Client: The target is an MbcA/ParS/Xre antitoxin family protein from Paenibacillus: MSDIYDIYGEKYNKDSWQKFVDIHQELYDPIDPLLKTKMSQTTIPKDIQIVLLAKLGEYTFQWIERTIPALDHQTPLSYLQTEQGTNALRAAIMRMPN

The starting nanobody, numbered sequentially along its chain, is: DVQLVESGGGLVQPGGSLRLSCAASGFFYSVFPMGWFRQAPGKEREFIGAISSFGGRTYYAISERGRFTISRDNSKNTLYLQMNSLRPEDTAVYYCAAAEFGGADIRRPQEYYYWGQGTLVTVSS

Co-folded model of the target and the binder:
Amino acid sequence: MSDIYDIYGEKYNKDSWQKFVDIHQELYDPIDPLLKTKMSQTTIPKDIQIVLLAKLGEYTFQWIERTIPALDHQTPLSYLQTEQGTNALRAAIMRMPN
Amino acid sequence: DVQLVESGGGLVQPGGSLRLSCAASGFFYSVFPMGWFRQAPGKEREFIGAISSFGGRTYYAISERGRFTISRDNSKNTLYLQMNSLRPEDTAVYYCAAAEFGGADIRRPQEYYYWGQGTLVTVSS
């Protein structure tokens, strides 16, 4: 696994992530229920679903399959394959500019 | 997909000003950080500046700080570049571009997936 993957895993903080999810809840709540239903059919954890739909809306479904420079040119989907990778992705998302 | 179309280029005298627009069409415009680049004949594409998805952060090439202002209006799917105090060295084709969410270095052209066709700016007497 890349140094970037390990660095994000070390930087992951559950309390910081929860606060980050809470900030995005207001943007998530009014989102089209059909989009939320489509998202619920994925393997993406709910807390990540909230943040991604709030930030990216429907583009989320393309984004999770694209190679992302900040993820050492790996896909978000590849990070989601393990618990460590999922936490690394949480940490990485908090550090992506909006 | 996103389509980007620049406009507002033309001939301007040294010391003058121009405002470039970049009209975006596409479902996802508001999720992309956006950038402006330029390319003079025979030179590589040069980063001018960029703006975050919601406009809260702007980034400028050091040489252009103070003369150029980037803004965006997400309700109109439009990116702007206000250029003041123009010089003959600013003569170039100006491009807008959209970067992927999660880019590592917004100054690098390789992190931009969608590009406009460009608009020519000529600064000459």

Consultant: Every structure and outcome here is computed, not measured in an experiment.

Client: Does G to V at position 102 of the nanobody weaken or strengthen association with the target?

Consultant: It is predicted to weaken it, so the start remains the working design. G102 makes a backbone hydrogen bond with target A70, whereas the variant cannot be placed reliably. Valine may not suit this CDR3 loop as currently arranged.

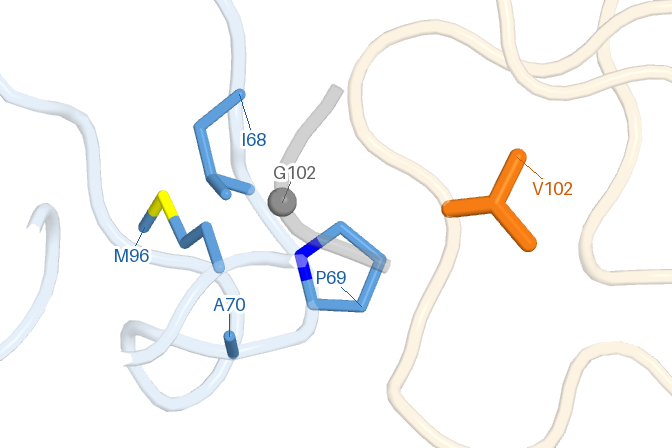
G to V at position 102, overlaid on the earlier pose, with the old residue gray, the new orange, and target I68, P69, A70 and M96 blue. Dashes in these pictures mark polar contacts in a single prediction; only those that persist from model to model count as bonds in the text.

Client: In what direction, if any, does F to R at position 54 move binding?

Consultant: Sharply upward in the prediction, and this becomes the working design. Both side chains rest against target N98, so the contacts leave the gain unexplained. Arginine may better suit this polar end of the target chain.

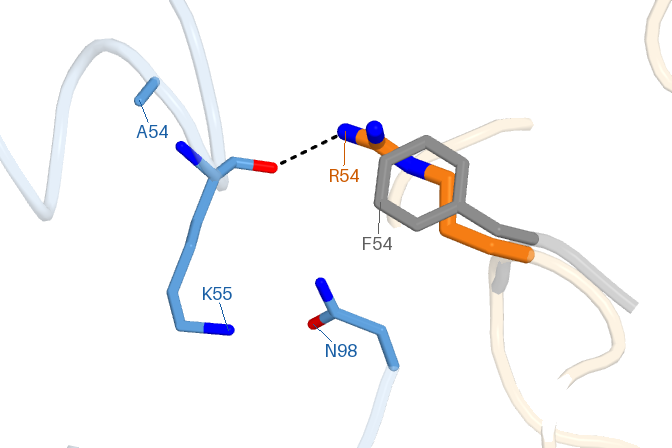
F to R at position 54, near target A54, K55 and N98.

Client: Predict how affinity shifts with R to P at position 54 plus F to N at position 101.

Consultant: It likely drops steeply. R54 touches target N98, and F101 nestles among target K55, L56, W63 and M96; the variant has no dependable pose. Proline constrains the backbone and asparagine sacrifices hydrophobic surface, so either could be responsible.

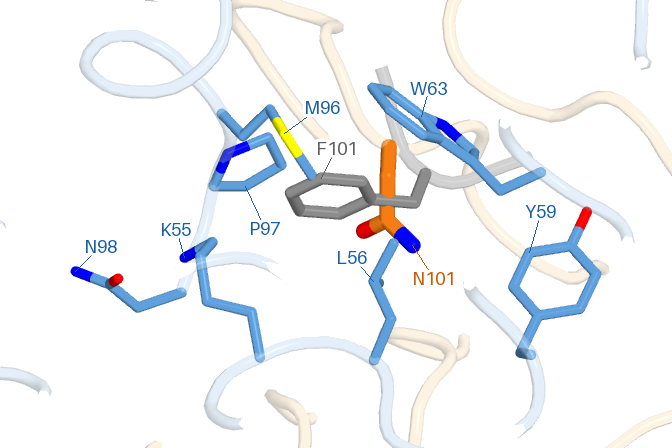
F to N at position 101, near target K55, L56, W63 and M96.

Client: Does E to F at position 111 weaken or strengthen association?

Consultant: It weakens the modelled association. Either residue lies against target P69, but contacts shift elsewhere. Binder S52 and R54 lose target N98 while P33 and S53 pick it up, and binder A104 leaves P69, apparently a poor exchange.

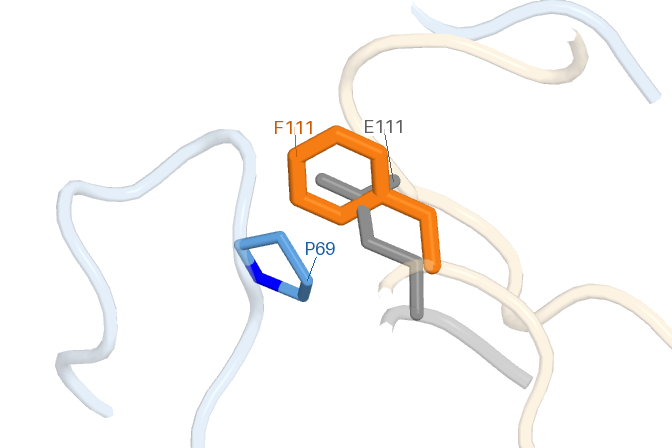
E to F at position 111, beside target P69.

Client: Which way, if any, does binding move with V to L at position 31 plus A to I at position 104?

Consultant: Far downward, as computed. V31 sits against target L56 and Y59, and A104 against target P69. With both enlarged, no convincing complex emerges. Crowding is plausible, but this step cannot say at which site.

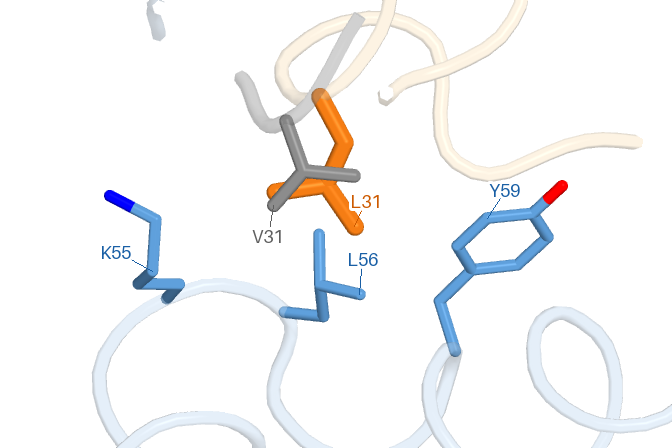
V to L at position 31, near target K55, L56 and Y59.

Client: Predict the affinity shift for G to L at position 56.

Consultant: Affinity is likely unchanged, so glycine stays. Both residues hydrogen-bond to target N98 backbone to backbone, which requires no particular side chain.

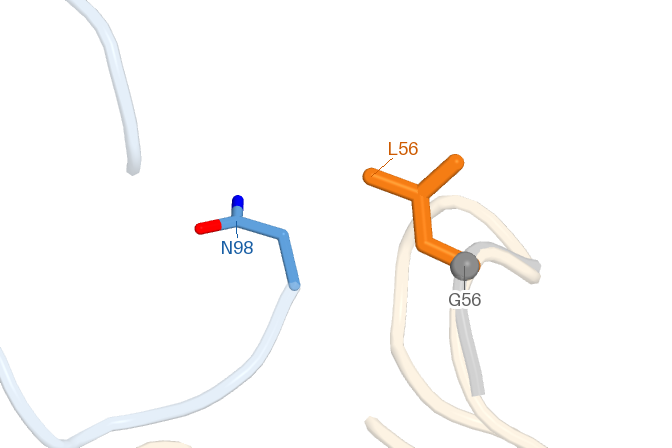
G to L at position 56, beside target N98.

Client: Does G to N at position 103 weaken or strengthen association?

Consultant: It strengthens the predicted association and joins the working design. Like glycine, asparagine only grazes target P69 and A70, but binder E100 gains contact with P69. The benefit may be indirect, through the loop's shape.

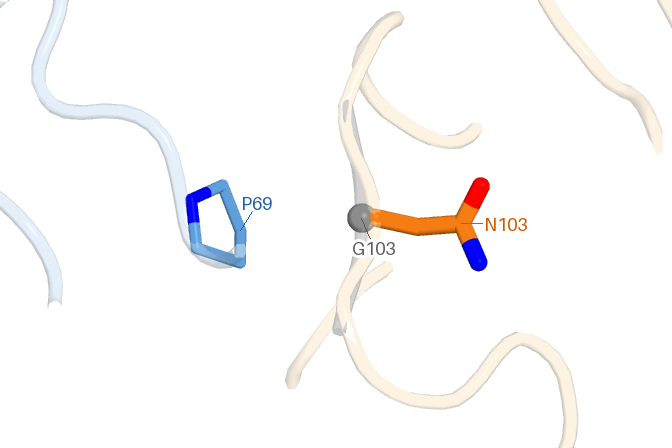
G to N at position 103, near target P69.

Client: In what direction, if any, does E to D at position 100 move binding?

Consultant: Steeply downward in the model. Aspartate keeps the hydrogen bond to target Y59 and the salt bridge to R66, but loses glutamate's packing against target W63, I68 and P69. Being one carbon shorter, it seems to supply the charge without filling the space.

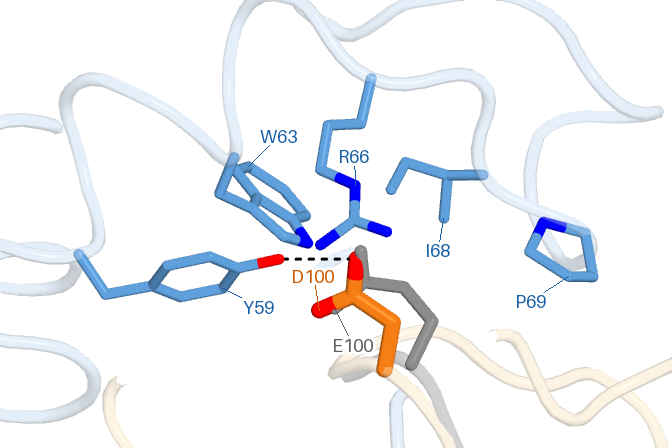
E to D at position 100, among target Y59, W63, R66, I68 and P69.

Client: Predict the affinity shift for F to M at position 101.

Consultant: Likely none, and phenylalanine stays. Methionine covers the same target residues, K55, L56, W63 and M96, and its backbone still bonds to W63. This suggests hydrophobic bulk matters more than an aromatic ring.

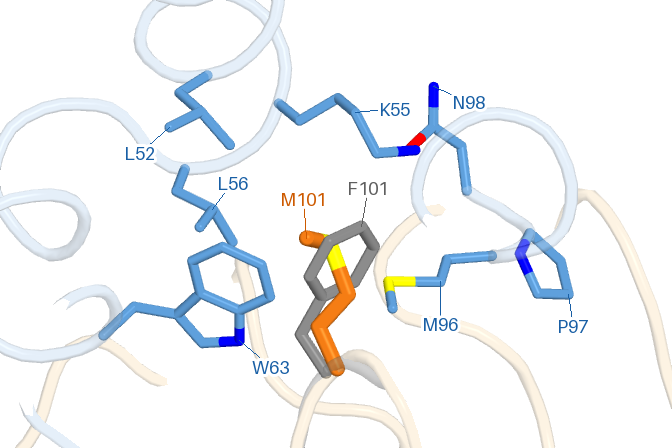
F to M at position 101, among target K55, L56, W63 and M96.

Client: Does Y to W at position 113 weaken or strengthen association?

Consultant: It is expected to do neither, so tyrosine remains. Both rings lean on target R66, though tryptophan loses the hydrogen bond to the T67 backbone. New hydrogen bonds from binder R54 and G56 may compensate.

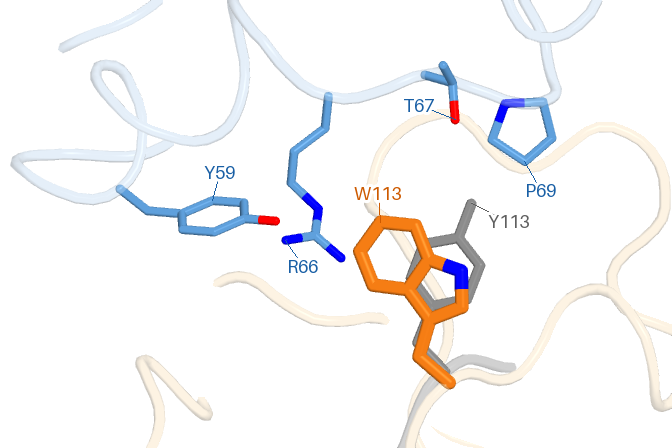
Y to W at position 113, near target R66 and T67.

Client: Which way, if any, does S to N at position 53 move binding?

Consultant: Predicted binding stays put, and serine is kept. Asparagine settles against target N98, which serine only brushes, but the closer contact brings no evident benefit.

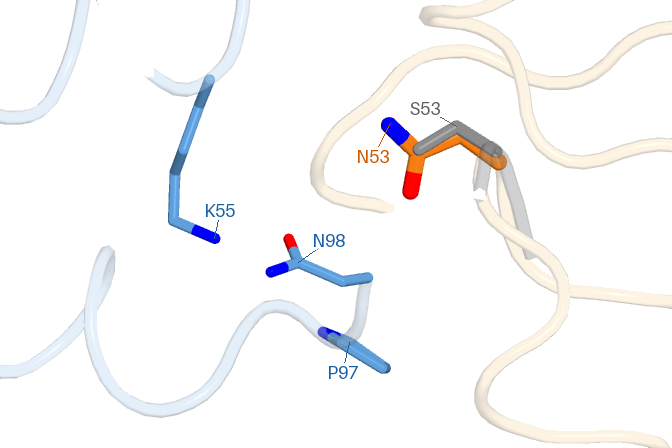
S to N at position 53, near target K55, P97 and N98.

Client: Predict the affinity shift for E to D at position 100 together with G to V at position 102.

Consultant: Upward; affinity likely rises, and both enter the working design. V102 trades glycine's backbone bond with target A70 for hydrophobic contact with target W63 and I93. D100 gives up target Y59, R66 and P69, keeps I68 and hydrogen-bonds to W63, while binder F101 loses its backbone bond to that residue. Each substitution alone is unfavorable in an earlier step, the valine in the starting background, so together they probably let the loop sit differently.

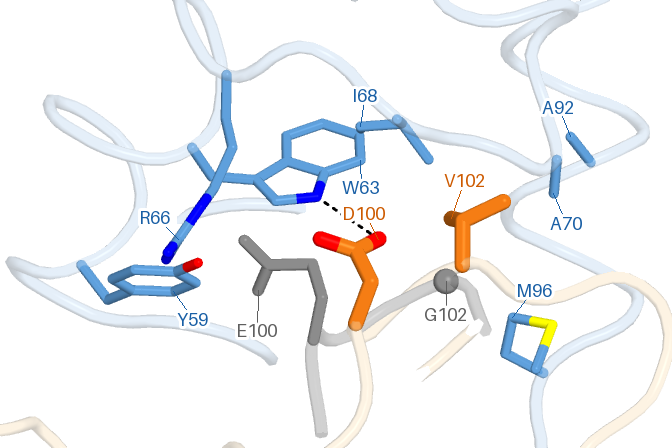
E to D at position 100 and G to V at position 102, near target Y59, W63, R66, I68 and A70.

Client: Does Y to N at position 113 weaken or strengthen association?

Consultant: It greatly weakens the computed association. Tyrosine lies against target R66 and bonds to the T67 backbone, while the variant's placement is uncertain. Since tryptophan is tolerated earlier, a large ring is probably what counts.

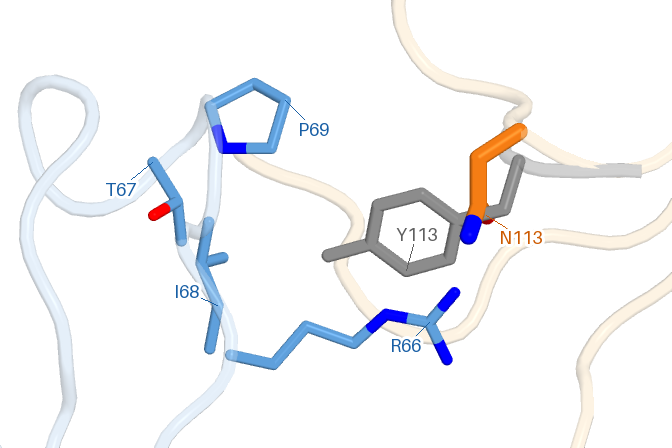
Y to N at position 113, overlaid on the earlier pose, near target R66, T67, I68 and P69.

Client: In what direction, if any, does Y to D at position 59 of the binder move binding?

Consultant: No direction is predicted, so tyrosine stays. It merely skims target P97, and aspartate makes no lasting contact, so there seems little to lose.

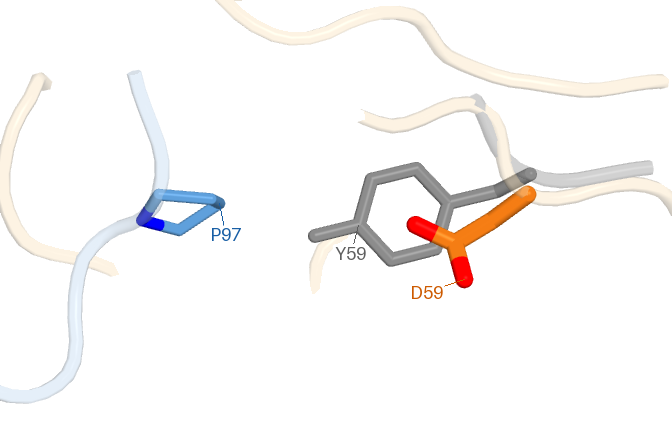
Y to D at position 59 of the binder, near target P97.

Client: Predict the affinity shift for V to L at position 102.

Consultant: Affinity likely holds level, and valine remains. Leucine keeps target W63 and I93 and also reaches I4, L71, A92 and M96. However, binder N103 loses its backbone bond to target R95, perhaps cancelling the gain.

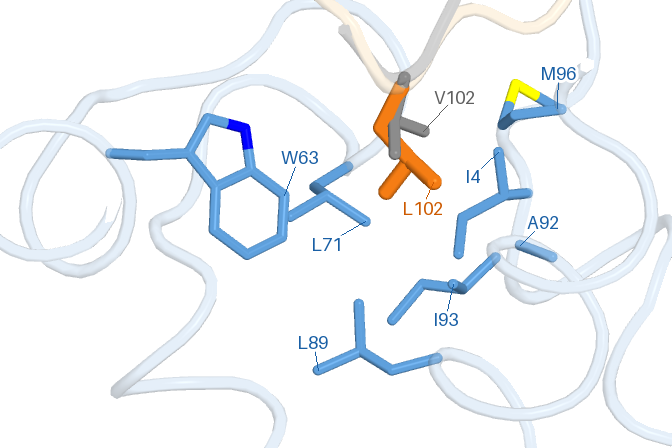
V to L at position 102, among target I4, W63, L71, A92, I93 and M96.

Client: Does D to V at position 100 weaken or strengthen association?

Consultant: It weakens it severely in the prediction. Aspartate touches target I68 and hydrogen-bonds to W63; with valine, no trustworthy pose appears. A nonpolar side chain cannot make that bond, which may explain the loss.

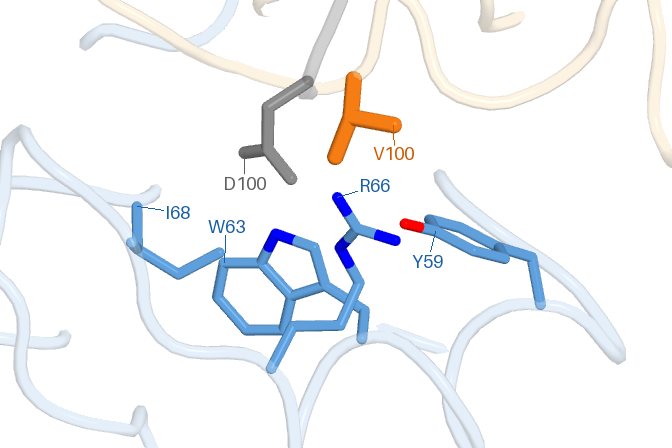
D to V at position 100, near target Y59, W63, R66 and I68.

Client: Which way, if any, does V to Y at position 102 move binding?

Consultant: Far downward, as modelled. Valine fits against target W63 and I93, but the tyrosine variant finds no clear placement. A pocket that accepts valine or leucine may be too tight for a rigid ring with a polar tip.

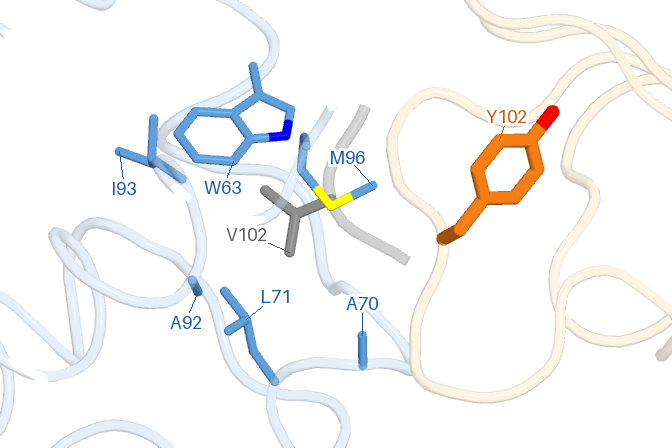
V to Y at position 102, overlaid on the earlier pose, near target W63, L71, I93 and M96.

Client: Predict the affinity shift for A to Y at position 104.

Consultant: Likely unchanged, so alanine stays. It hardly reaches target A70 and R95. Tyrosine bonds to R95 through its own backbone, and the ring apparently adds little.

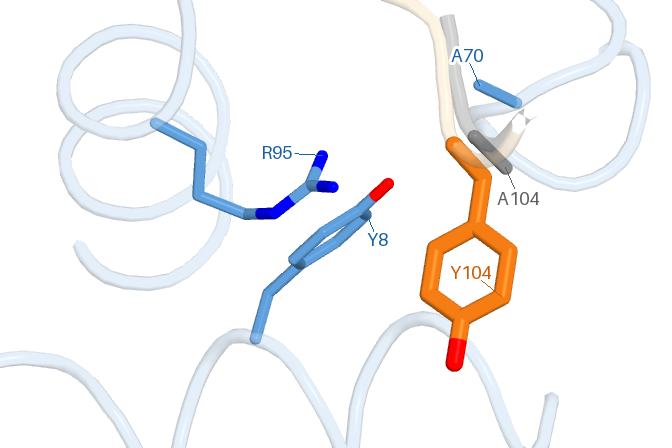
A to Y at position 104, near target Y8, A70 and R95.

Client: Which design ranks best overall?

Consultant: The one carrying R54, D100, V102 and N103. It is predicted to bind far better than the start, with a confidently modelled interface: DVQLVESGGGLVQPGGSLRLSCAASGFFYSVFPMGWFRQAPGKEREFIGAISSRGGRTYYAISERGRFTISRDNSKNTLYLQMNSLRPEDTAVYYCAAADFVNADIRRPQEYYYWGQGTLVTVSS

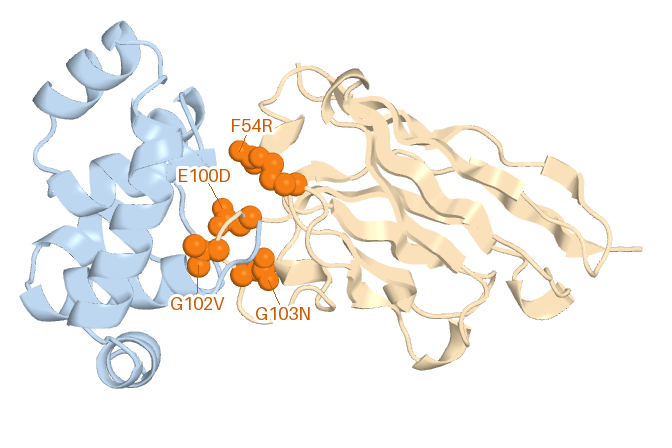
The final complex, with the target pale blue, the binder pale orange and side chains that differ from the start as orange spheres.

Client: What does this target want from a binder?

Consultant: The predictions favor a hydrophobic CDR3 center against target L56, W63, I93 and M96: phenylalanine or methionine at 101, and valine or leucine at 102. Position 100 prefers an acidic residue matched to the loop, glutamate with G102 or aspartate with V102, so those positions are best judged together. Asparagine is favored over glycine at 103, and a large aromatic at 113 covers target R66.

In CDR2, arginine is favored at 54, meeting target K55 and N98, while binder S52, G56 and R57 engage the target's P97 and N98 tail. In CDR1, F28, V31 and F32 gather around target Y59, though none is varied alone.

The predictions argue against valine at 100, tyrosine at 102, phenylalanine at 111 and asparagine at 113, and against pairing P54 with N101 or L31 with I104. The substitutions at binder positions 53, 56, 59 and 104 make little difference, even where they add contacts.